# Engineering an antibody Fv against a DUF3489 protein

The target was a DUF3489 domain-containing protein from an uncultured Erythrobacter species, possibly represented here by a single domain.

Target sequence: MSKKAKLIQLMKRKEGVSLADASKALEWQPHTVRAAISRLRKDGHAIELTNTAKGNRYVLKAGDDA

Its binding site was largely helical, with a basic patch beside aromatic and small side chains. The binder was an antibody Fv, comprising the variable domains of a heavy chain (HC) and a light chain (LC).

Starting sequence: VH: QVQLQESGPGLVKPSETLSLTCTVSGGSVSGSYSSWGWIRQPPGKGLEWIGSIYNGASTNYNPSLKSRVTISVDTSKNQFSLKMNSMTAADTAVYYCARRLIIYTKGGEPVFNGALEYWGQGTLVTVSS VL: QSALTQPPSVSGAPGQRVAISCTGSSAIMEDALFIHWYQQLPRTAPKLLIYGDDERPSGVPDRFSGSQSGTSASLVITGLQPEDEADYFCQSFLLSTESFVFGTGTKVTVL

The predicted pose of the binder on its target:
Amino acid sequence: MSKKAKLIQLMKRKEGVSLADASKALEWQPHTVRAAISRLRKDGHAIELTNTAKGNRYVLKAGDDA
Amino acid sequence: QVQLQESGPGLVKPSETLSLTCTVSGGSVSGSYSSWGWIRQPPGKGLEWIGSIYNGASTNYNPSLKSRVTISVDTSKNQFSLKMNSMTAADTAVYYCARRLIIYTKGGEPVFNGALEYWGQGTLVTVSS
Amino acid sequence: QSALTQPPSVSGAPGQRVAISCTGSSAIMEDALFIHWYQQLPRTAPKLLIYGDDERPSGVPDRFSGSQSGTSASLVITGLQPEDEADYFCQSFLLSTESFVFGTGTKVTVL
Repeated sequence: MSKKAKLIQLMKRKEGVSLADASKALEWQPHTVRAAISRLRKDGHAIELTNTAKGNRYVLKAGDDA
Repeated sequence: QVQLQESGPGLVKPSETLSLTCTVSGGSVSGSYSSWGWIRQPPGKGLEWIGSIYNGASTNYNPSLKSRVTISVDTSKNQFSLKMNSMTAADTAVYYCARRLIIYTKGGEPVFNGALEYWGQGTLVTVSS
Repeated sequence: QSALTQPPSVSGAPGQRVAISCTGSSAIMEDALFIHWYQQLPRTAPKLLIYGDDERPSGVPDRFSGSQSGTSASLVITGLQPEDEADYFCQSFLLSTESFVFGTGTKVTVL
């Protein structure tokens, strides 16, 4: 599974994923995670940064066909 | 608005260490989500990325140069620097400093796409053999 | 050897259209995040011309456009003008190595 596909899986969880957790899981620096998310948004993925009690988390919204 | 200026020696002896400084004006070297890079271009040839520093601490280096490169920030002088050890004639080039393009979403989220928006004018470094 | 290959030169008459390709292997292009383009006039620093595959910074004329498809990206210059004579470089960020890579460069000559 590619790191981009793993990032998509992390953001599809109900809780999404924080930047720090994605950075750790993917073995990317935070700026690389941000860059990959920017690519996925350009490709049409509906990714939102949601403020939660545990901080900001990236969530991929339901209804995406990716 | 942001301006970058390289400074340092134009001549370096083989095996010695190159030390270059990039002075930032019209902005802060320590600004939120700021990223600064070094790029070189041998005369008449193409561009080669050397490395970048993010948020004043985190670095990425060109894998082929990583063992001999250090990039750092001096916030008190509003500068960032390049040190490159073990210089050879193959390292003769114009050296540029640059600032990463940063884009913000409507919600203020920073977005990184890897482009380099602002460049210094470049400084020629010659390694005499 | 650069992971991104460009033709060494292209030429066109004033008013014509030229296109510059930026090509990598399928593995490289899948790893490459975005393609950005720079113009380098003689004896000057590169200037950002296109970022994020197809976006123009403020001040760049709309006769410059970028696109990306599969294993190739393109910079297109329409209405070619004498001041467009320069070197042009593509550039990307490779996810696997978290590193920047520049294309081999293309000299545009205006006839």

Numbering is sequential along each chain, and residues without an HC or LC label belong to the target. All structures and outcomes were computed predictions, untested by experiment.

Initially, HC Glu109 formed a salt bridge with Arg41, LC Asp53 with Arg39, and LC Asp54 and LC Glu55 with Lys42. Aromatic side chains surrounded His31, while LC Leu95 and LC Glu98 lay against Trp28. Each design was made from the best sequence so far, called the parent sequence.

## 1. HC T59S and E109K, LC D54G and E55R

Relative to the parent sequence, predicted binding deteriorated sharply with these replacements. No reliable complex emerged. HC Glu109, LC Asp54 and LC Glu55 had all paired with basic target residues, so removing or reversing their charges probably turned attraction into repulsion.

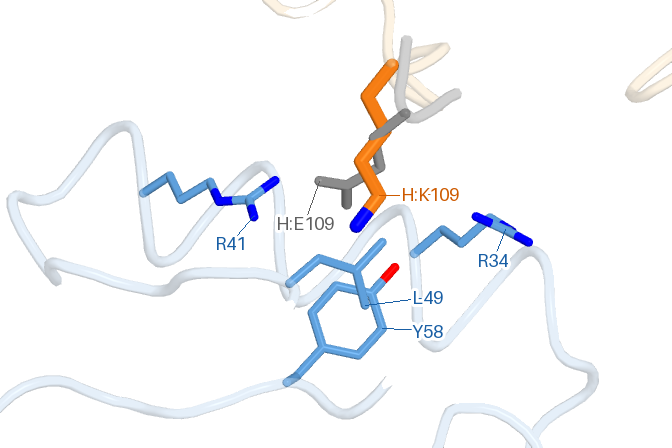
HC E109K overlaid on the parent pose near Arg34, Arg41, Leu49 and Tyr58, with the old side chain gray, the new one orange and target residues blue. Here and below, any dashes link polar atoms that lie close in one sampled model; only those that persist from model to model count as bonds in the text.

## 2. LC D53Q and L95V

With this pair, modelled binding suffered greatly, and the Fv could not be placed with confidence. Glutamine lacked the charge that had paired LC Asp53 with Arg39, and valine had less reach than the leucine touching Lys4 and Trp28. Either change could have been responsible.

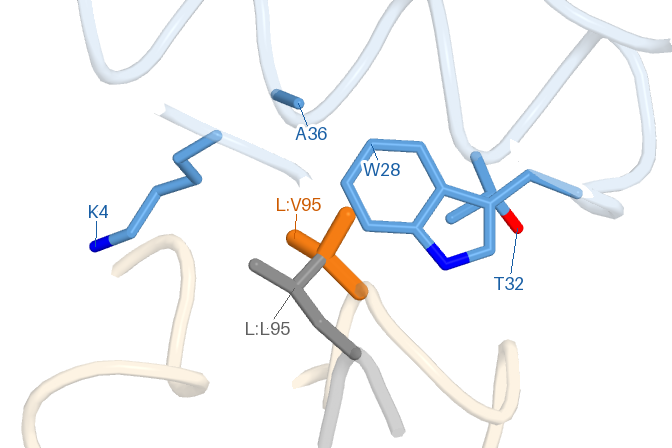
LC L95V overlaid on the parent pose near Lys4 and Trp28.

## 3. HC P110G and N113L

Compared with the parent sequence, this variant was predicted to bind better. HC Gly110 only grazed Arg34, where proline had rested, and HC Leu113 brushed Ser38, whereas asparagine had made no steady contact. Some interactions disappeared, including the LC Glu55 salt bridge, so the contacts did not explain the gain. Both replacements entered the parent sequence.

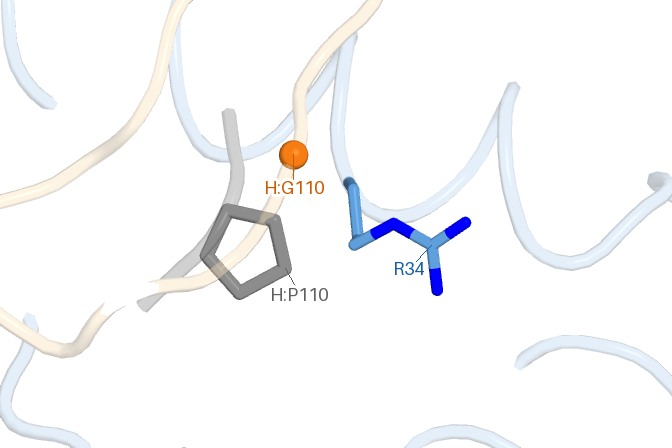
HC P110G beside Arg34.

## 4. HC G110P and G114K

The prediction for these replacements was severely impaired binding, without a dependable pose. Proline had been accommodated in the starting sequence, casting suspicion on lysine. HC Gly114 had no steady target contact, but its small size may have suited the loop.

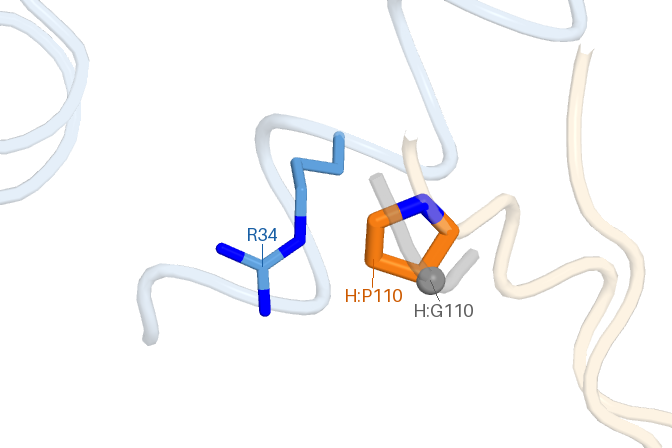
HC G110P overlaid on the parent pose beside Arg34.

## 5. HC Y54H and F112S, LC F34R and F93L

This variant lost much of its predicted affinity, and its placement was uncertain. HC Tyr54 and HC Phe112 had flanked His31, while LC Phe34 had lain against Arg39 and Lys42. Smaller side chains plausibly loosened the packing, and arginine would have added positive charge beside a positive patch.

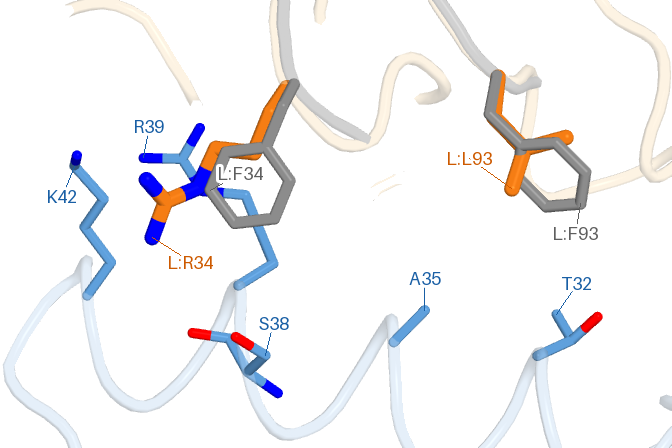
LC F34R and F93L overlaid on the parent pose near Thr32, Arg39 and Lys42.

## 6. HC T59L and G110L, LC D54E and L95I

Computed binding fell far below that of the parent sequence. Yet LC Glu54 kept the salt bridge to Lys42, LC Ile95 held Trp28 and reached Thr32, and HC Leu110 gained a backbone hydrogen bond to Arg34. The contacts offered no clear reason for the decline.

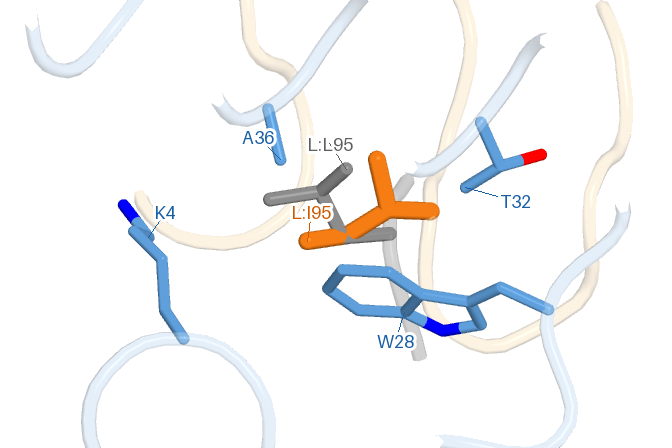
LC L95I near Lys4, Trp28 and Thr32.

## 7. HC G114K, LC F93E

In this case, predicted binding suffered. HC Lys114 made new hydrogen bonds to His31 and Thr32, while LC Glu93, like the phenylalanine before it, only skimmed Thr32. However, hydrogen bonds from HC Asn60 to Gln29 and LC Leu33 to Arg39 vanished, suggesting that accommodating lysine disturbed the surrounding interface.

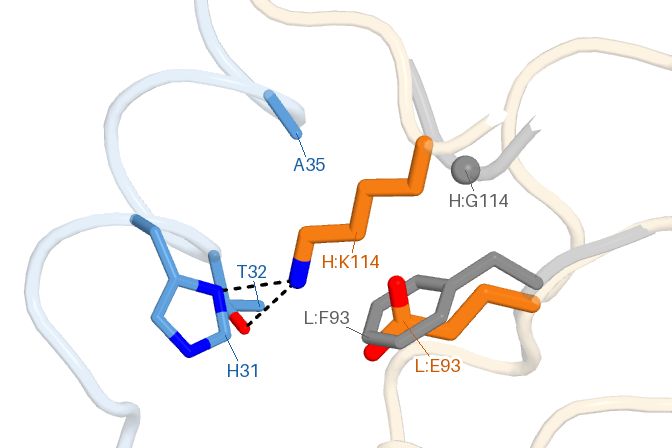
HC G114K and LC F93E near His31, Thr32 and Ala35.

## 8. HC Y54W, LC L33F

Modelled binding was judged far worse for this variant, and no trustworthy pose was found. HC Tyr54 had touched His31 and hydrogen-bonded to Arg34, while LC Leu33 had fitted against Ala35 and Arg39. Both replacements added bulk, perhaps more than these positions could hold.

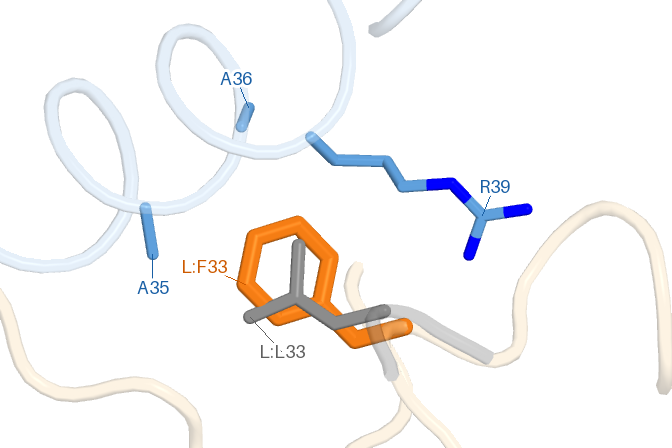
LC L33F near Ala35, Ala36 and Arg39.

## 9. HC Y54M, LC F34L

The calculation indicated greatly impaired binding. HC Met54 still met His31, and LC Leu34 still met Arg39 and Lys42, but the tyrosine hydrogen bond to Arg34 was gone. That loss may have mattered, as may the removal of flat aromatic faces, which pack well against histidine and arginine.

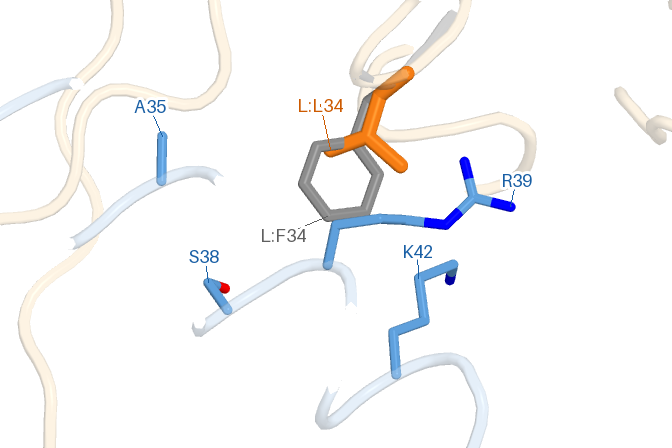
LC F34L near Ser38, Arg39 and Lys42.

## 10. HC Y54H and E109D, LC L95T and E98M

This design lost a great deal of computed affinity. LC Met98 stayed against Trp28 but lacked the glutamate's hydrogen bonds to Thr32 and the Gln29 backbone. The shorter HC Asp109 no longer reached Tyr58, and HC His54 did not hydrogen-bond to Arg34. New contacts with Ser2 and Ala35 apparently could not compensate.

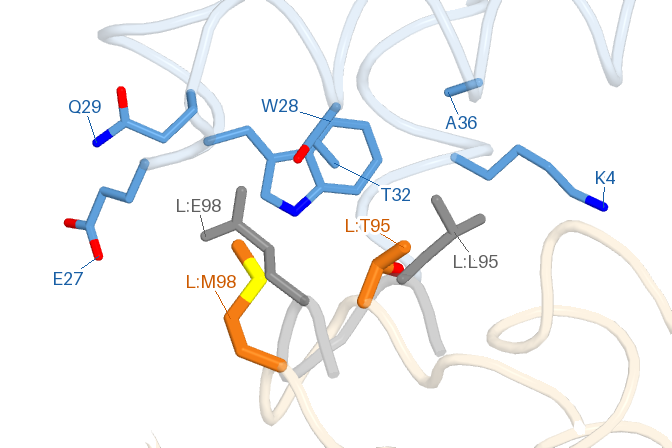
LC E98M and L95T near Trp28, Gln29 and Thr32.

## 11. HC F112K, LC L95Q

Against the parent sequence, expected binding deteriorated steeply, leaving no credible complex. Phenylalanine had covered His31 and leucine had covered Trp28. Flexible polar side chains were probably poorer partners for those rings.

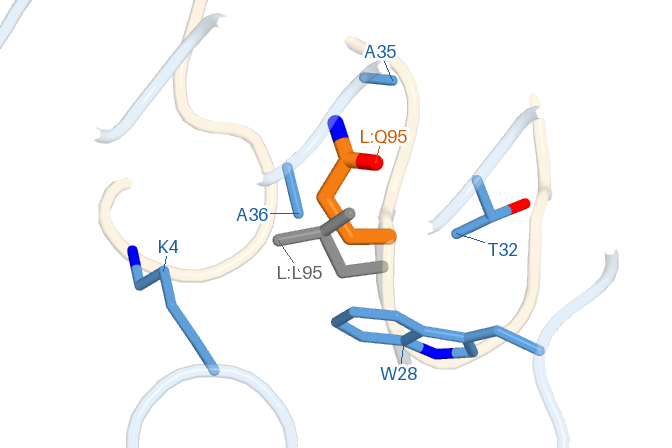
LC L95Q overlaid on the parent pose near Lys4, Trp28 and Thr32.

## 12. HC L113R, LC D53I, F93Y and E98Y

Under these replacements, predicted binding suffered heavily, and the pose was unresolved. LC Asp53 had paired with Arg39, and LC Glu98 had hydrogen-bonded to Gln29 and Thr32. Removing both acids while adding arginine likely made the Fv less complementary to this basic site.

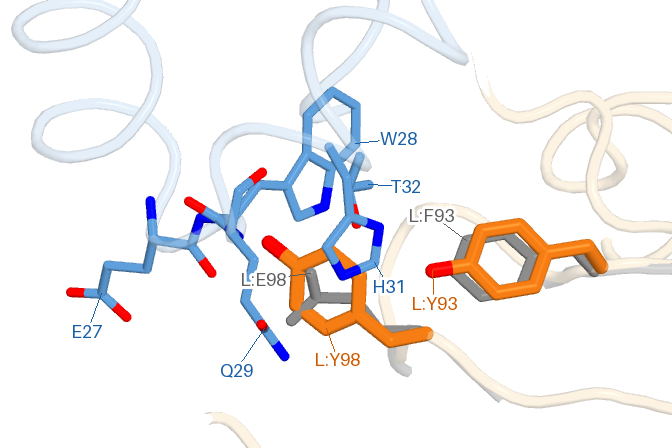
LC E98Y and F93Y overlaid on the parent pose near Trp28, Gln29, His31 and Thr32.

## 13. HC Y54L, LC L33Y, F93Q and L95Y

This variant was judged far worse in predicted binding and had no well-defined placement. Tyrosines may have crowded the surfaces at Ala35 and Trp28 where leucines had fitted, although the ring beside His31 was also removed by HC Y54L.

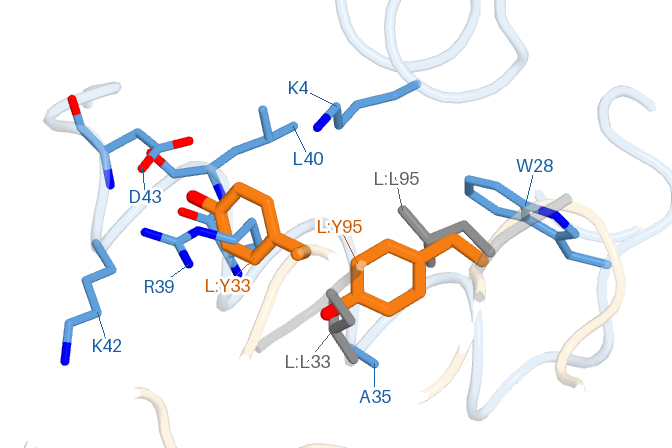
LC L95Y and L33Y overlaid on the parent pose near Trp28, Ala35 and Arg39.

## 14. HC S58M and N60R, LC L33W and G52K

Modelling pointed to strongly impaired binding. HC Met58 and HC Arg60 packed against Gln29, but LC Lys52 lost the glycine's backbone hydrogen bond to Lys42. LC Trp33 spread onto Ser38, LC Asp53 switched from Arg39 to Lys42, and LC Asp54 lost its salt bridge. Added bulk and charge seemed to have disrupted this network.

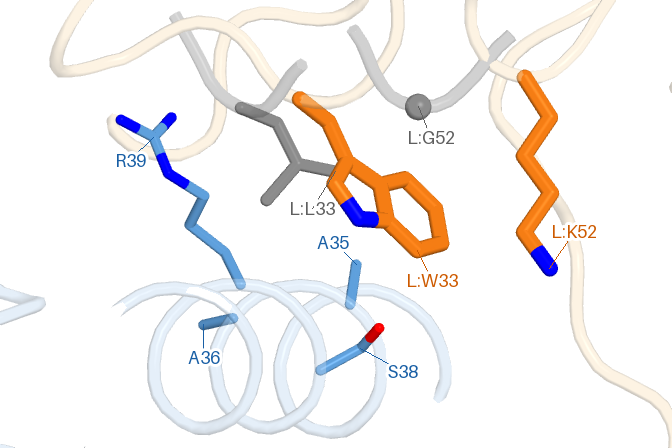
LC L33W and G52K near Ala35, Ser38 and Arg39.

## 15. HC Y33L and N60Y

This variant roughly kept its predicted affinity. HC Tyr60 preserved the hydrogen bond to Gln29 and added packing, while HC position 33 remained marginal to Arg34. Both positions appeared to tolerate these replacements, but the parent sequence from design 3 was retained.

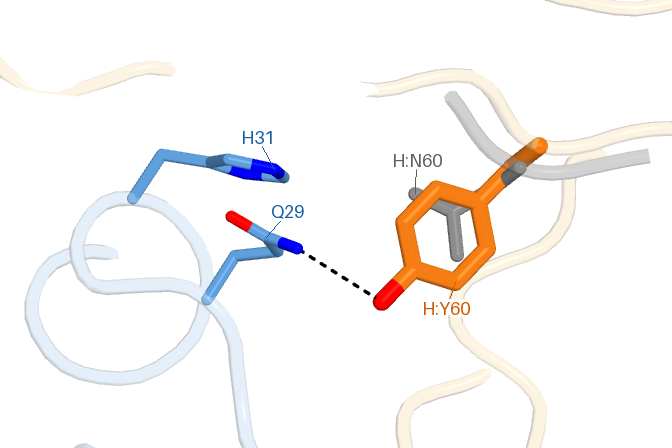
HC N60Y near Gln29 and His31.

## 16. HC R100G, G107S and G110P, LC F93E

Relative to the parent sequence, predicted binding improved, and all these replacements were kept. HC Pro110 made a backbone hydrogen bond to Arg34, LC Glu55 regained Lys42 and LC Phe34 regained Ser38, although LC Leu33 lost its hydrogen bond to Arg39. HC Gly100 and HC Ser107 made no steady contact, and LC Glu93 only brushed Thr32.

Removing arginine and adding glutamate may have suited the basic target, but no replacement was tested alone. Because HC G110P and LC F93E were tolerated here, HC G114K became the likelier liability in designs 4 and 7.

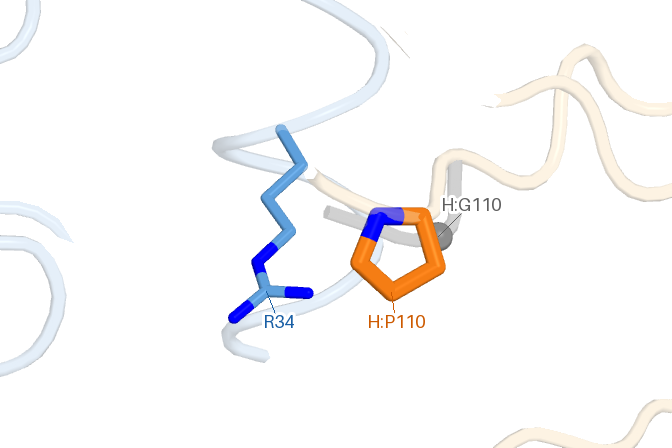
HC G110P beside Arg34.

## The resulting sequence

Design 16 was the best overall, with a confidently modelled interface and far better predicted binding than the start. Its net replacements were HC R100G, G107S and N113L, and LC F93E.

Final sequence: VH: QVQLQESGPGLVKPSETLSLTCTVSGGSVSGSYSSWGWIRQPPGKGLEWIGSIYNGASTNYNPSLKSRVTISVDTSKNQFSLKMNSMTAADTAVYYCARGLIIYTKSGEPVFLGALEYWGQGTLVTVSS VL: QSALTQPPSVSGAPGQRVAISCTGSSAIMEDALFIHWYQQLPRTAPKLLIYGDDERPSGVPDRFSGSQSGTSASLVITGLQPEDEADYFCQSELLSTESFVFGTGTKVTVL

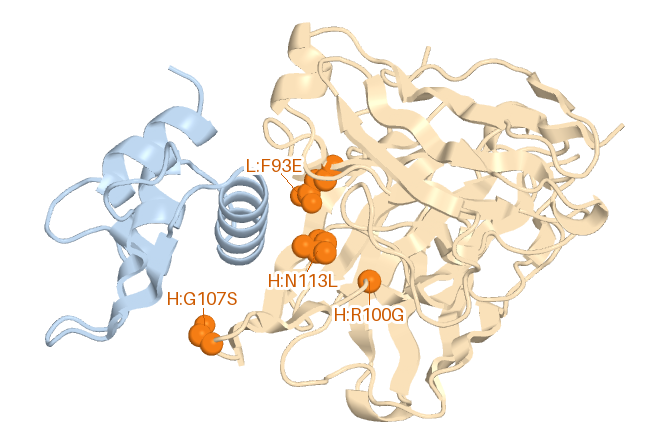
The final complex, with the target pale blue, the binder pale orange and side chains differing from the start as orange spheres.

## What the target favored

The predictions favored acids facing the target's basic residues: LC Asp53 at Arg39, LC Asp54 and LC Glu55 at Lys42, and HC Glu109 at Arg34, with enough length to reach Tyr58. LC Glu98 supplied hydrogen bonds at Gln29 and Thr32. Packing was best served by aromatic HC Tyr54 and HC Phe112 at His31, aromatic LC Phe34 along Arg39 and Lys42, and medium-sized hydrophobic LC Leu33 and LC Leu95 at Ala35 and Trp28, respectively.

The predictions disfavored designs that added positive charge, removed those acids or rings, or enlarged LC Leu33 or LC Gly52. Since replacements were always made in groups, these preferences remained inferences, and extra contacts alone did not ensure better predicted binding.